A tryptophan on a helix of ribonuclease VapC marked the site studied here, with leucine, valine and isoleucine nearby and a mix of acidic residues and arginines around them. The binder was a nanobody, numbered sequentially along its chain rather than by an antibody scheme. All structures and outcomes described here were computed predictions, and none was measured in a laboratory.

Target sequence: MTAAIDTNVLAYAQGVNDPARLSEAEALLRAIGTNAVLPTIVLAELFYVLIRKGRRTHAEARDIVLEWARVIPVLQQRPHWLNAAVELAAAHRLGIWDAAILDAAADAGCELLLSEDMQHGFRWRGVTVVDPFAQPDHPLLERLRAES

Starting nanobody: QVQLQESGGGLVQAGGSLRLSCAASGRSPNLLFMGWFRQAPGKEREFVAAIRMILGSTKYVDSVKGRFTISRDNSKNTVYLEMNSLKPEDTAVYYCGALNSSSYWYGSAESYSYWGQGTQVTVSS

Modelled complex:
């Protein structure tokens, strides 16, 4: 079982947005280990978040983003991803970047997308969106940890 | 800028144990690794162990695998080296280093930007 990671999970692991969630985000990412993947759009958004919300310099944000890419496998966008993303965004009133992340997860065969910001329990093309902070005991998340 | 301060060195008999500590202060949010190097008299500083700051994976030189353990505290301001089954050839000054370069090799002392002053470890027969 493979889970795609949304930007807010990495932001918490960097002490951004809510420092109280840092330990929880790190424990989650360590527990799922080799079963986690990072969409490239998530890494691009993390770069922005580190600078704008995390008060990092551009050089610091570069180093942090590149290190995350060394630690967790990076998932590339498929060709023609935009068509699927805009159709998904229009049909379900998702932000375009959330739709692109979900499309990349689905194309890679992920069963989970771990996200605080997307609708918990949303399912699309075999991907289930789970908020790992609101539902730490979700059955799919517990299965992911057990298989990790 | 990061300042590093080692402690915990000393004299121990072969087969004994020591725990080294390295306290970090200052700000470097792009710190990638913290590690331990050692230098015996007349020799070059050699890599011992390192911990990756993102998610905490550990690296060791082959000669210490199974005997030494690198870890960090919950605050991530202190890194430890637990040294067990010590041998006379482990005798050296142990240096804590911190690495903040995106172009890096954690096993190369030249990659580390910050160093402590060192702590002596002496293992007697």
């Amino acid at each position: 079982m493979t889970a795609a990671i949304d930007t807010n999970v990495l932001a918490y692991a960097q002490g951004v947005n809510d420092p109280a969630r840092l330990s929880e985000a790190e424990a989650l990412l360590r527990a799922i280990g080799t079963n986690a993947v990072l969409p490239t759009i998530v890494l691009a958004e993390l770069f922005y978040v580190l600078i704008r919300k995390g008060r990092r310099t551009h050089a610091e944000a570069r180093d942090i983003v590149l290190e995350w890419a060394r630690v967790i496998p990076v998932l590339q966008q498929r060709p023609h991803w935009l068509n699927a993303a805009v159709e998904l965004a229009a049909a379900h009133r998702l932000g375009i970047w959330d739709a692109a992340i979900l499309d990349a997860a689905a194309d890679a065969g992920c069963e989970l997308l771990l996200s605080e910001d997307m609708q918990h329990g949303f399912r699309w093309r075999g991907v289930t969106v789970v908020d790992p902070f609101a539902q730490p005991d979700h059955p799919l998340l517990e299965r992911l940890r057990a298989e990790s | 800028q990061v300042q590093l301060q080692e402690s915990g060195g000393g004299l121990v008999q072969a087969g004994g144990s020591l725990r080294l500590s390295c306290a970090a202060s200052g700000r470097s949010p792009n710190l990638l690794f913290m590690g331990w190097f050692r230098q015996a008299p007349g020799k070059e500083r050699e890599f011992v162990a390192a911990i990756r700051m993102i998610l905490g994976s550990t690296k060791y030189v082959d000669s210490v695998k199974g005997r030494f353990t690198i870890s960090r505290d919950n605050s991530k301001n202190t890194v430890y080296l637990e040294m067990n089954s010590l041998k006379p050839e482990d005798t050296a000054v142990y240096y804590c280093g911190a690495l903040n370069s995106s172009s890096y090799w954690y096993g190369s002392a030249e990659s580390y930007s910050y160093w402590g002053q060192g702590t002596q470890v002496t293992v007697s027969s």

That tryptophan, target W68, and its neighbor V71 lay against binder I54 and L55 in CDR2. Target E67 formed a salt bridge with binder R52 and a hydrogen bond with Y104 in CDR3. From CDR1, binder R27 paired with target E60. Each step was made on the best design so far, called the baseline.

## Step 1: position 104

Changing Y to D at position 104 in CDR3 gave a predicted gain. The tyrosine had hydrogen-bonded to target E67 and rested against E67 and R70, whereas the aspartate held no steady contact. However, binder F33 now met E67, and binder S102 traded a backbone hydrogen bond with R70 for side-chain bonds to E67 and R70. Removing the ring may have let these residues settle closer. D104 entered the baseline.

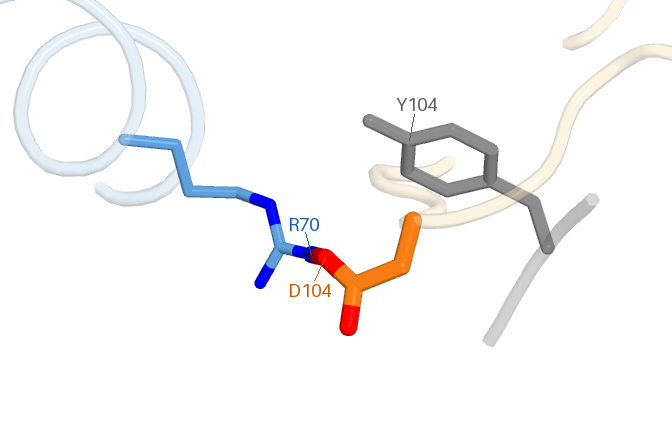
Y to D at position 104 beside target R70, with the old binder laid onto the new pose, the old side chain gray, the new one orange and the target blue. Throughout, dashed lines are the polar contacts of just the one model drawn; a bond that most other predictions lack is treated as absent in the text.

## Step 2: positions 52, 55, 100 and 103

Four mutations, R to K at position 52, L to A at 55, N to Y at 100 and S to R at 103, brought a large predicted loss. The variant could not be placed reliably on the target. Binder R52 had bridged to target E67, and L55 had nestled among target L29, W68, V71 and I72, a surface alanine is probably too small to cover. The CDR3 pair had contributed little contact, but no single cause could be identified.

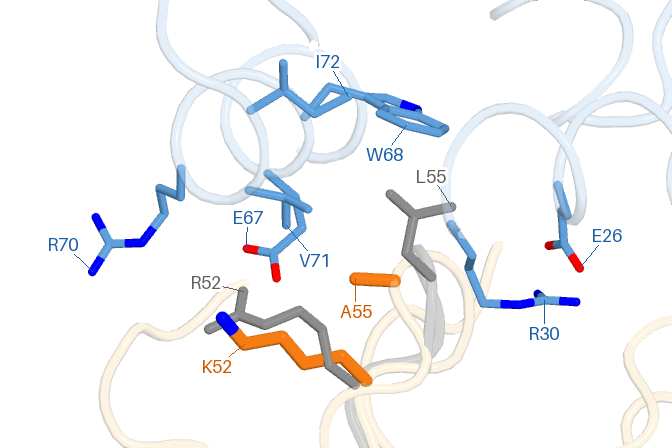
L to A at position 55 and R to K at 52, laid onto the earlier pose near target E67, W68 and V71.

## Step 3: positions 27, 52, 101 and 104

With R to A at position 27, R to E at 52, S to R at 101 and D to S at 104, predicted binding was greatly reduced. No dependable pose emerged. The set removed the arginines that paired with target E60 and E67, and a glutamate at 52 would be expected to repel E67. That was a plausible explanation, although the CDR3 mutations could also have contributed.

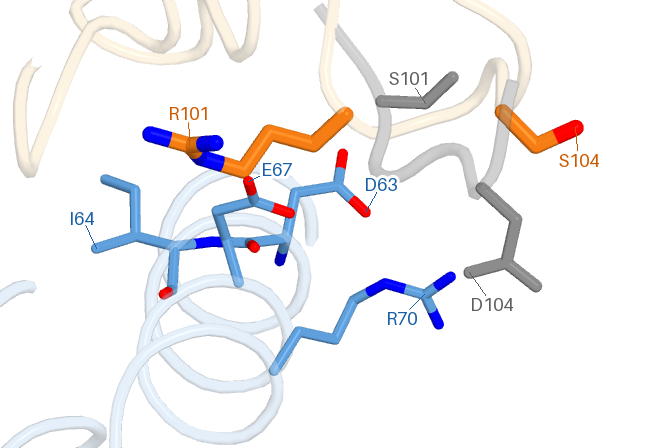
S to R at position 101 and D to S at 104, laid onto the earlier pose near target D63, E67 and R70.

## Step 4: position 102

The modelled interface deteriorated sharply with S to D at position 102 in CDR3. The serine had hydrogen-bonded to both target E67 and R70. Aspartate formed a salt bridge with R70 but also put a negative charge beside E67, and contacts from binder R27, P29 and F33 were lost. A hydroxyl can donate and accept hydrogen bonds, which probably suited this spot between opposite charges better.

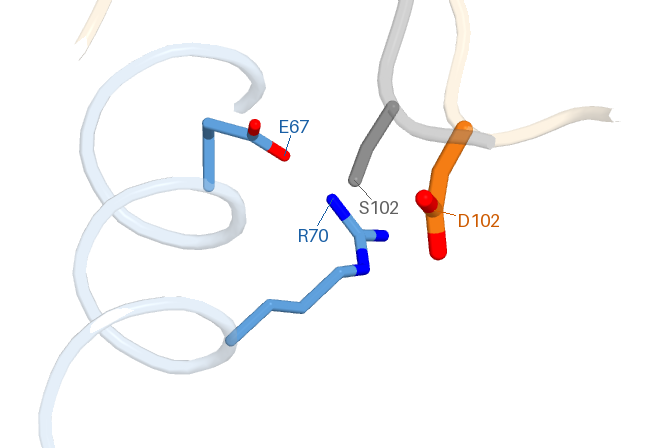
S to D at position 102, with target E67 and R70.

## Step 5: positions 29 and 30

Predicted binding improved when P to D at position 29 was combined with N to V at 30, both in CDR1. The proline had only leaned on target R56, while the aspartate added a salt bridge and a backbone hydrogen bond to it. Position 30 shifted from target E60 and I64 to R56 and E60, and binder L32 took up contact with I64. Either mutation could have helped, and both were carried forward.

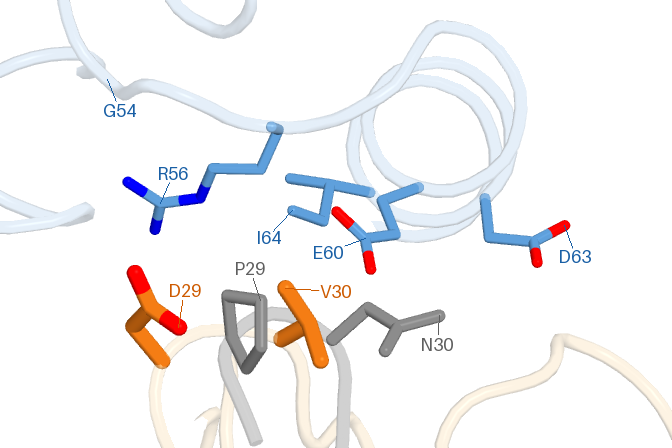
P to D at position 29 and N to V at 30, with target R56, E60 and I64.

## Step 6: positions 33 and 56

A design with F to A at position 33 and G to R at 56 was expected to be a weaker binder. Shrinking the CDR1 phenylalanine removed its contact with target E67. The new CDR2 arginine bridged to target E26 but also pressed against the like charge of target R30. Repulsion, lost packing or the loss of glycine's flexibility may have outweighed the new bridge.

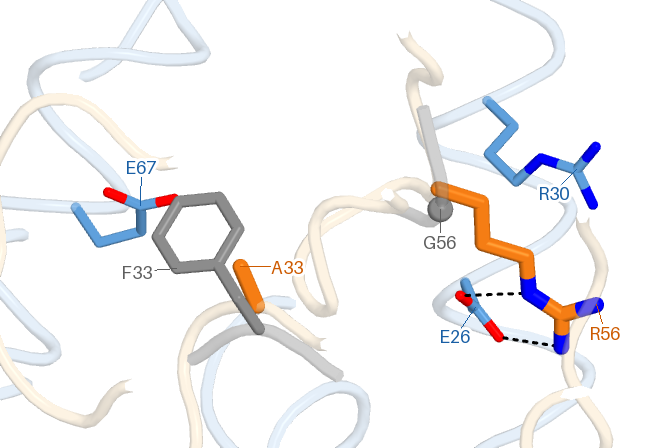
G to R at position 56 and F to A at 33, with target E26, R30 and E67.

## Step 7: position 100

Predicted binding was essentially unchanged by N to S at position 100. Both of these small polar CDR3 residues only grazed target D63, so there was probably little to gain or lose. Binder S102 regained a hydrogen bond to target R70, while V30 slipped off target R56. The baseline was kept.

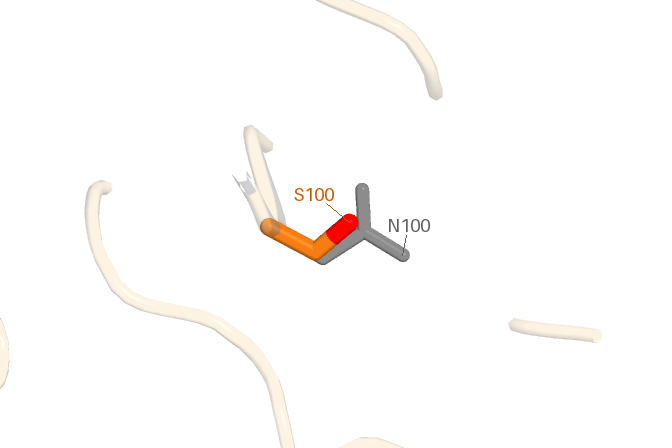
S replacing N at position 100, with no target residue near enough to draw.

## Step 8: position 103

Changing S to T at position 103 in CDR3 had a neutral predicted effect. The serine had no lasting contact, and the threonine merely brushed target E67 and R70. Elsewhere, binder K76 gained a salt bridge to target E26 as N74 lost its hydrogen bond there. The extra methyl group seemed to matter little, and it was not adopted.

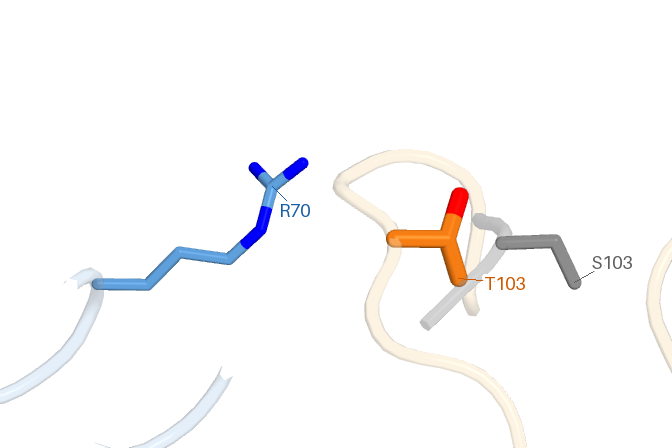
S to T at position 103, with target R70.

## Step 9: positions 31, 53, 100 and 110

The modelled interface improved with L to I at position 31, M to S at 53, N to T at 100 and E to S at 110. Before and after, positions 31 and 110 had no steady target contact, while 53 skimmed target E26 and 100 skimmed D63. Binder S102 gained a backbone hydrogen bond to D63, but R27, V30 and F33 each gave up a contact. The contacts did not explain the result, which may have reflected loop shape. All four mutations joined the baseline.

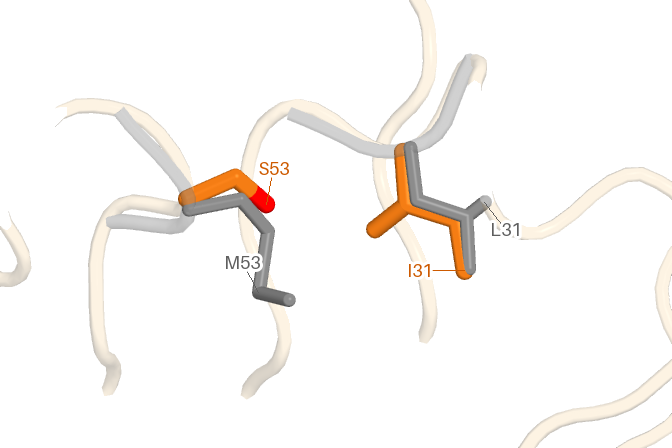
M to S at position 53 and L to I at 31, with no target residue near enough to draw.

## Step 10: positions 101 and 103

Together, S to I at position 101 and S to T at 103 left predicted binding about the same. Both stayed at the fringe, 101 by target D63 and 103 by E67 and R70, so the added bulk apparently found nothing to fill. A new hydrogen bond from binder S102 to the E67 backbone brought no evident benefit, and the baseline stood.

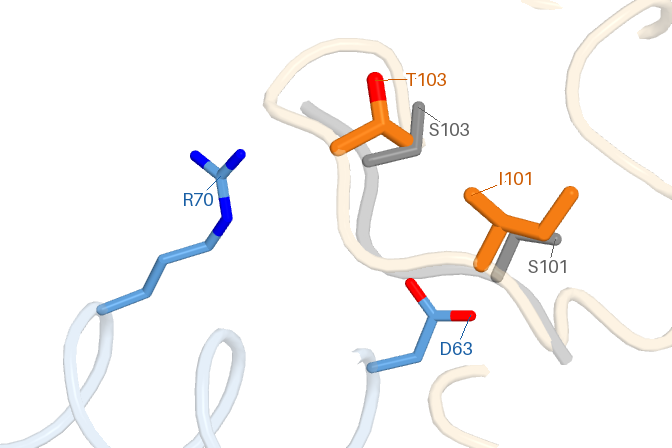
S to T at position 103 and S to I at 101, with target D63 and R70.

## Step 11: position 55

The mutation L to I at position 55 in CDR2 produced a predicted loss. Leucine had contacted target L29, R30, W68, V71 and I72, with a backbone hydrogen bond to R30. Isoleucine lost L29, W68 and that bond. The two residues are equal in size, but isoleucine branches closer to the backbone, suggesting that this hydrophobic patch needed leucine's shape and reach.

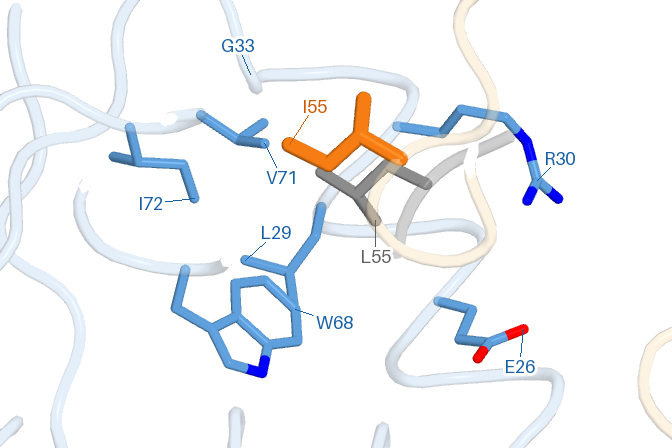
L to I at position 55, with target L29, R30, W68, V71 and I72.

## Step 12: positions 99 and 103

For L to N at position 99 with S to T at 103, the predicted effect was negative. Neither residue at 99 engaged the target, and 103 remained peripheral. Yet binder R52 lost contact with target V71, and L55 with W68. Since T103 had been neutral earlier, position 99 at the base of CDR3 was the likelier cause, perhaps because leucine supported the binding loops.

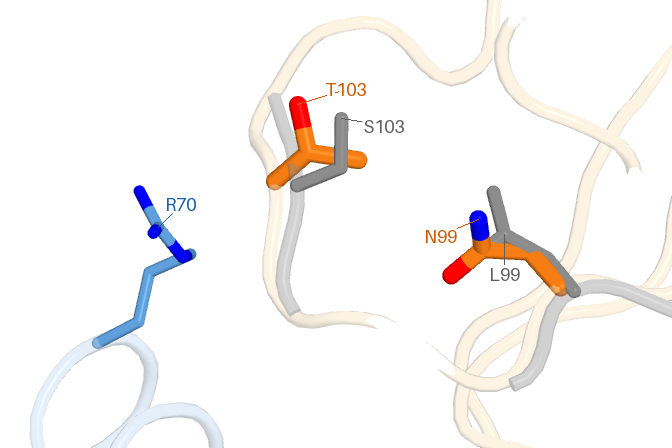
S to T at position 103 and L to N at 99, with target R70.

## Step 13: position 30

Reverting V to N at position 30 reduced predicted binding. Both side chains lay against target E60, but with asparagine the neighboring binder D29 lost its salt bridge and backbone hydrogen bond to target R56. This single mutation showed that valine mattered in the baseline, possibly because its branched side chain held CDR1 in a favorable shape.

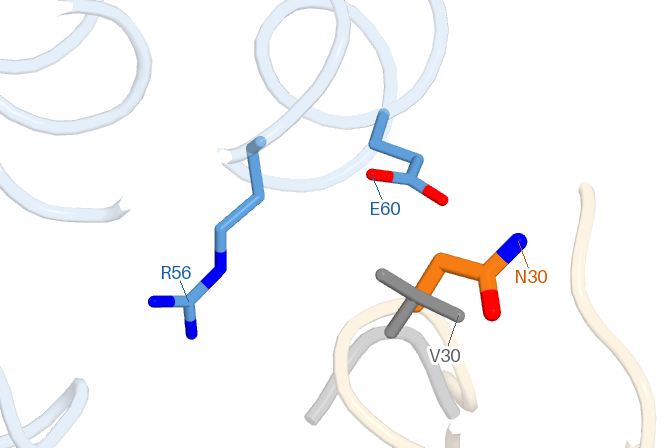
V to N at position 30, with target R56 and E60.

## Step 14: positions 99 and 111

Pairing L to N at position 99 with S to V at 111 made the modelled interface deteriorate. Neither CDR3 position had a steady target contact in either design. Binder R52 again came away from target V71, L55 left target R30, and S102 lost its backbone bond to D63. The resemblance to step 12 suggested a supporting role for L99, though it was never mutated alone.

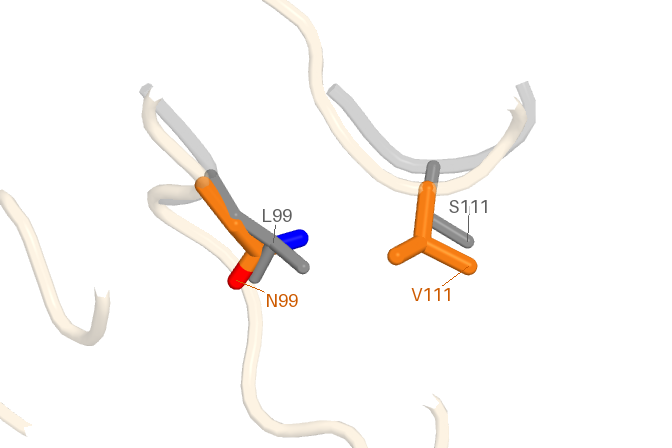
L to N at position 99 and S to V at 111, with no target residue near enough to draw.

## Step 15: positions 54 and 103

A predicted loss followed I to V at position 54 and S to N at 103. Isoleucine had spanned target E67, W68 and V71, and the shorter valine no longer reached E67. Position 103 gave up its faint contacts, and binder S102 its backbone bond to target D63. Looser CDR2 packing was a reasonable explanation, but the two mutations were not separated.

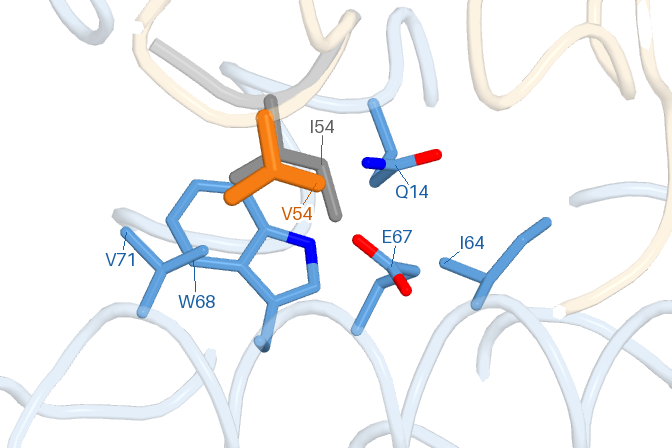
I to V at position 54, with target E67, W68 and V71.

## Step 16: positions 28, 29, 101 and 103

The combination of S to T at position 28, D to S at 29, S to T at 101 and S to T at 103 made no appreciable difference to predicted binding. Serine at 29 gave up the salt bridge and backbone bond to target R56. Meanwhile, binder T101 settled against target D63, and R27 hydrogen-bonded to the backbone of target R55. The D29 bridge therefore appeared dispensable, or was compensated for. The baseline was retained.

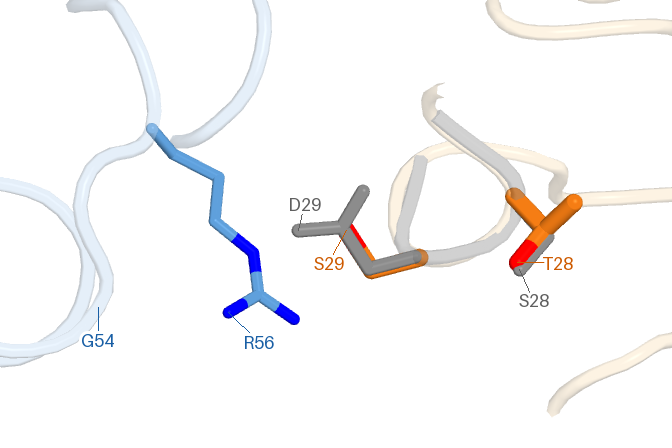
D to S at position 29 and S to T at 28, with target G54 and R56.

## Step 17: positions 29, 32, 52 and 54

The variant carrying D to Y at position 29, L to I at 32, R to G at 52 and I to Q at 54 was expected to be a much weaker binder. Binder Y29 touched target R56 without the polar bonds, and I32 no longer reached target D63. Glycine at 52 abolished the bridge to target E67, and neither it nor the polar Q54 contacted V71. Uncovering that valine and unpairing E67 probably both contributed.

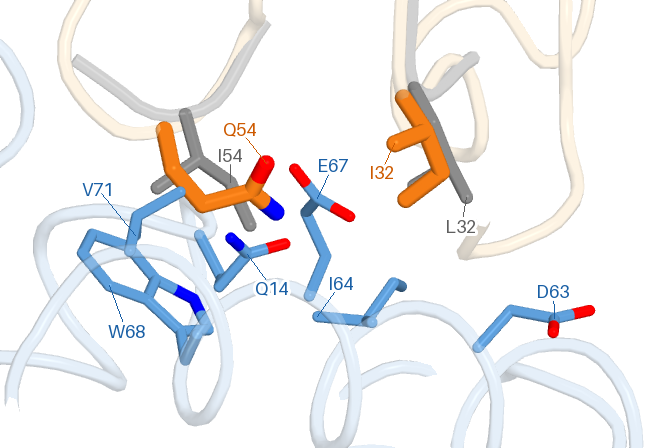
I to Q at position 54 and L to I at 32, with target D63, I64, E67, W68 and V71.

## Step 18: positions 27, 32, 33 and 52

The predicted effect of R to Y at position 27, L to G at 32, F to M at 33 and R to K at 52 was strongly negative. The variant had no trustworthy pose. In the baseline, binder R27 had paired with target E60, L32 had covered D63, I64 and E67, and R52 had bridged to E67. Lysine kept the charge at 52, but could not be judged apart from the three CDR1 mutations.

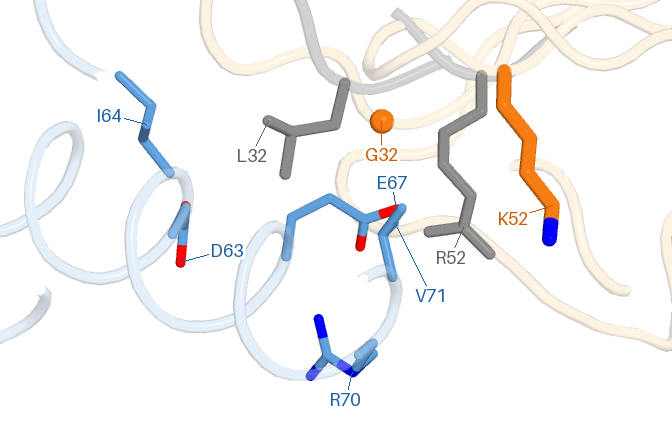
L to G at position 32 and R to K at 52, laid onto the earlier pose near target D63, I64, E67 and V71.

## What the predictions favored

The best design was the one from step 9, which combined the mutations of steps 1, 5 and 9. Its interface was modelled with confidence, and its predicted binding was far better than that of the starting nanobody.

Final nanobody: QVQLQESGGGLVQAGGSLRLSCAASGRSDVILFMGWFRQAPGKEREFVAAIRSILGSTKYVDSVKGRFTISRDNSKNTVYLEMNSLKPEDTAVYYCGALTSSSDWYGSASSYSYWGQGTQVTVSS

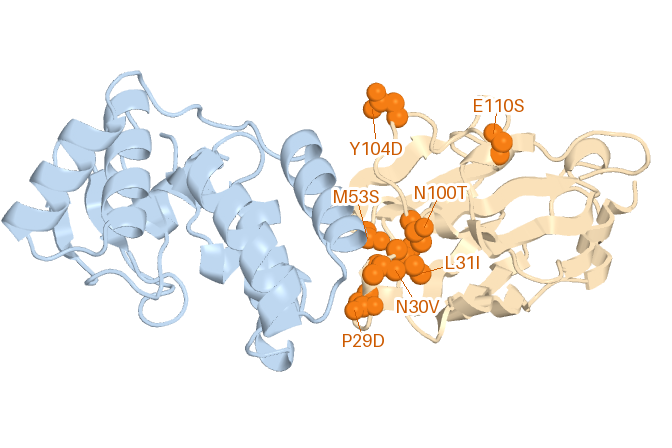
The whole final complex, with the target pale blue, the binder pale orange and side chains differing from the start shown as orange spheres.

The predictions favored well-fitted aliphatic side chains on the patch around target W68 and V71, namely leucine at binder position 55 and isoleucine at 54. Binder L32 extended the packing toward target I64. Arginines at 52 and 27 answered target E67 and E60. Every variant that replaced R52 suffered a large predicted loss, although each carried other mutations too.

In CDR3, serine was preferred at 102, between target E67 and R70. Aspartate was better than tyrosine at 104, and in the final model it formed a salt bridge with R70. In CDR1, valine was preferred at 30, while the bridge from D29 to target R56 seemed less essential. Positions 100, 101 and 103 tolerated modest substitutions.

The predictions argued against an acid at 102, a changed branch point at 55 and, less directly, a smaller or polar residue at 54 or asparagine in place of L99. They also cautioned against salt bridges that brought a like charge alongside, as occurred at target E67 and R30.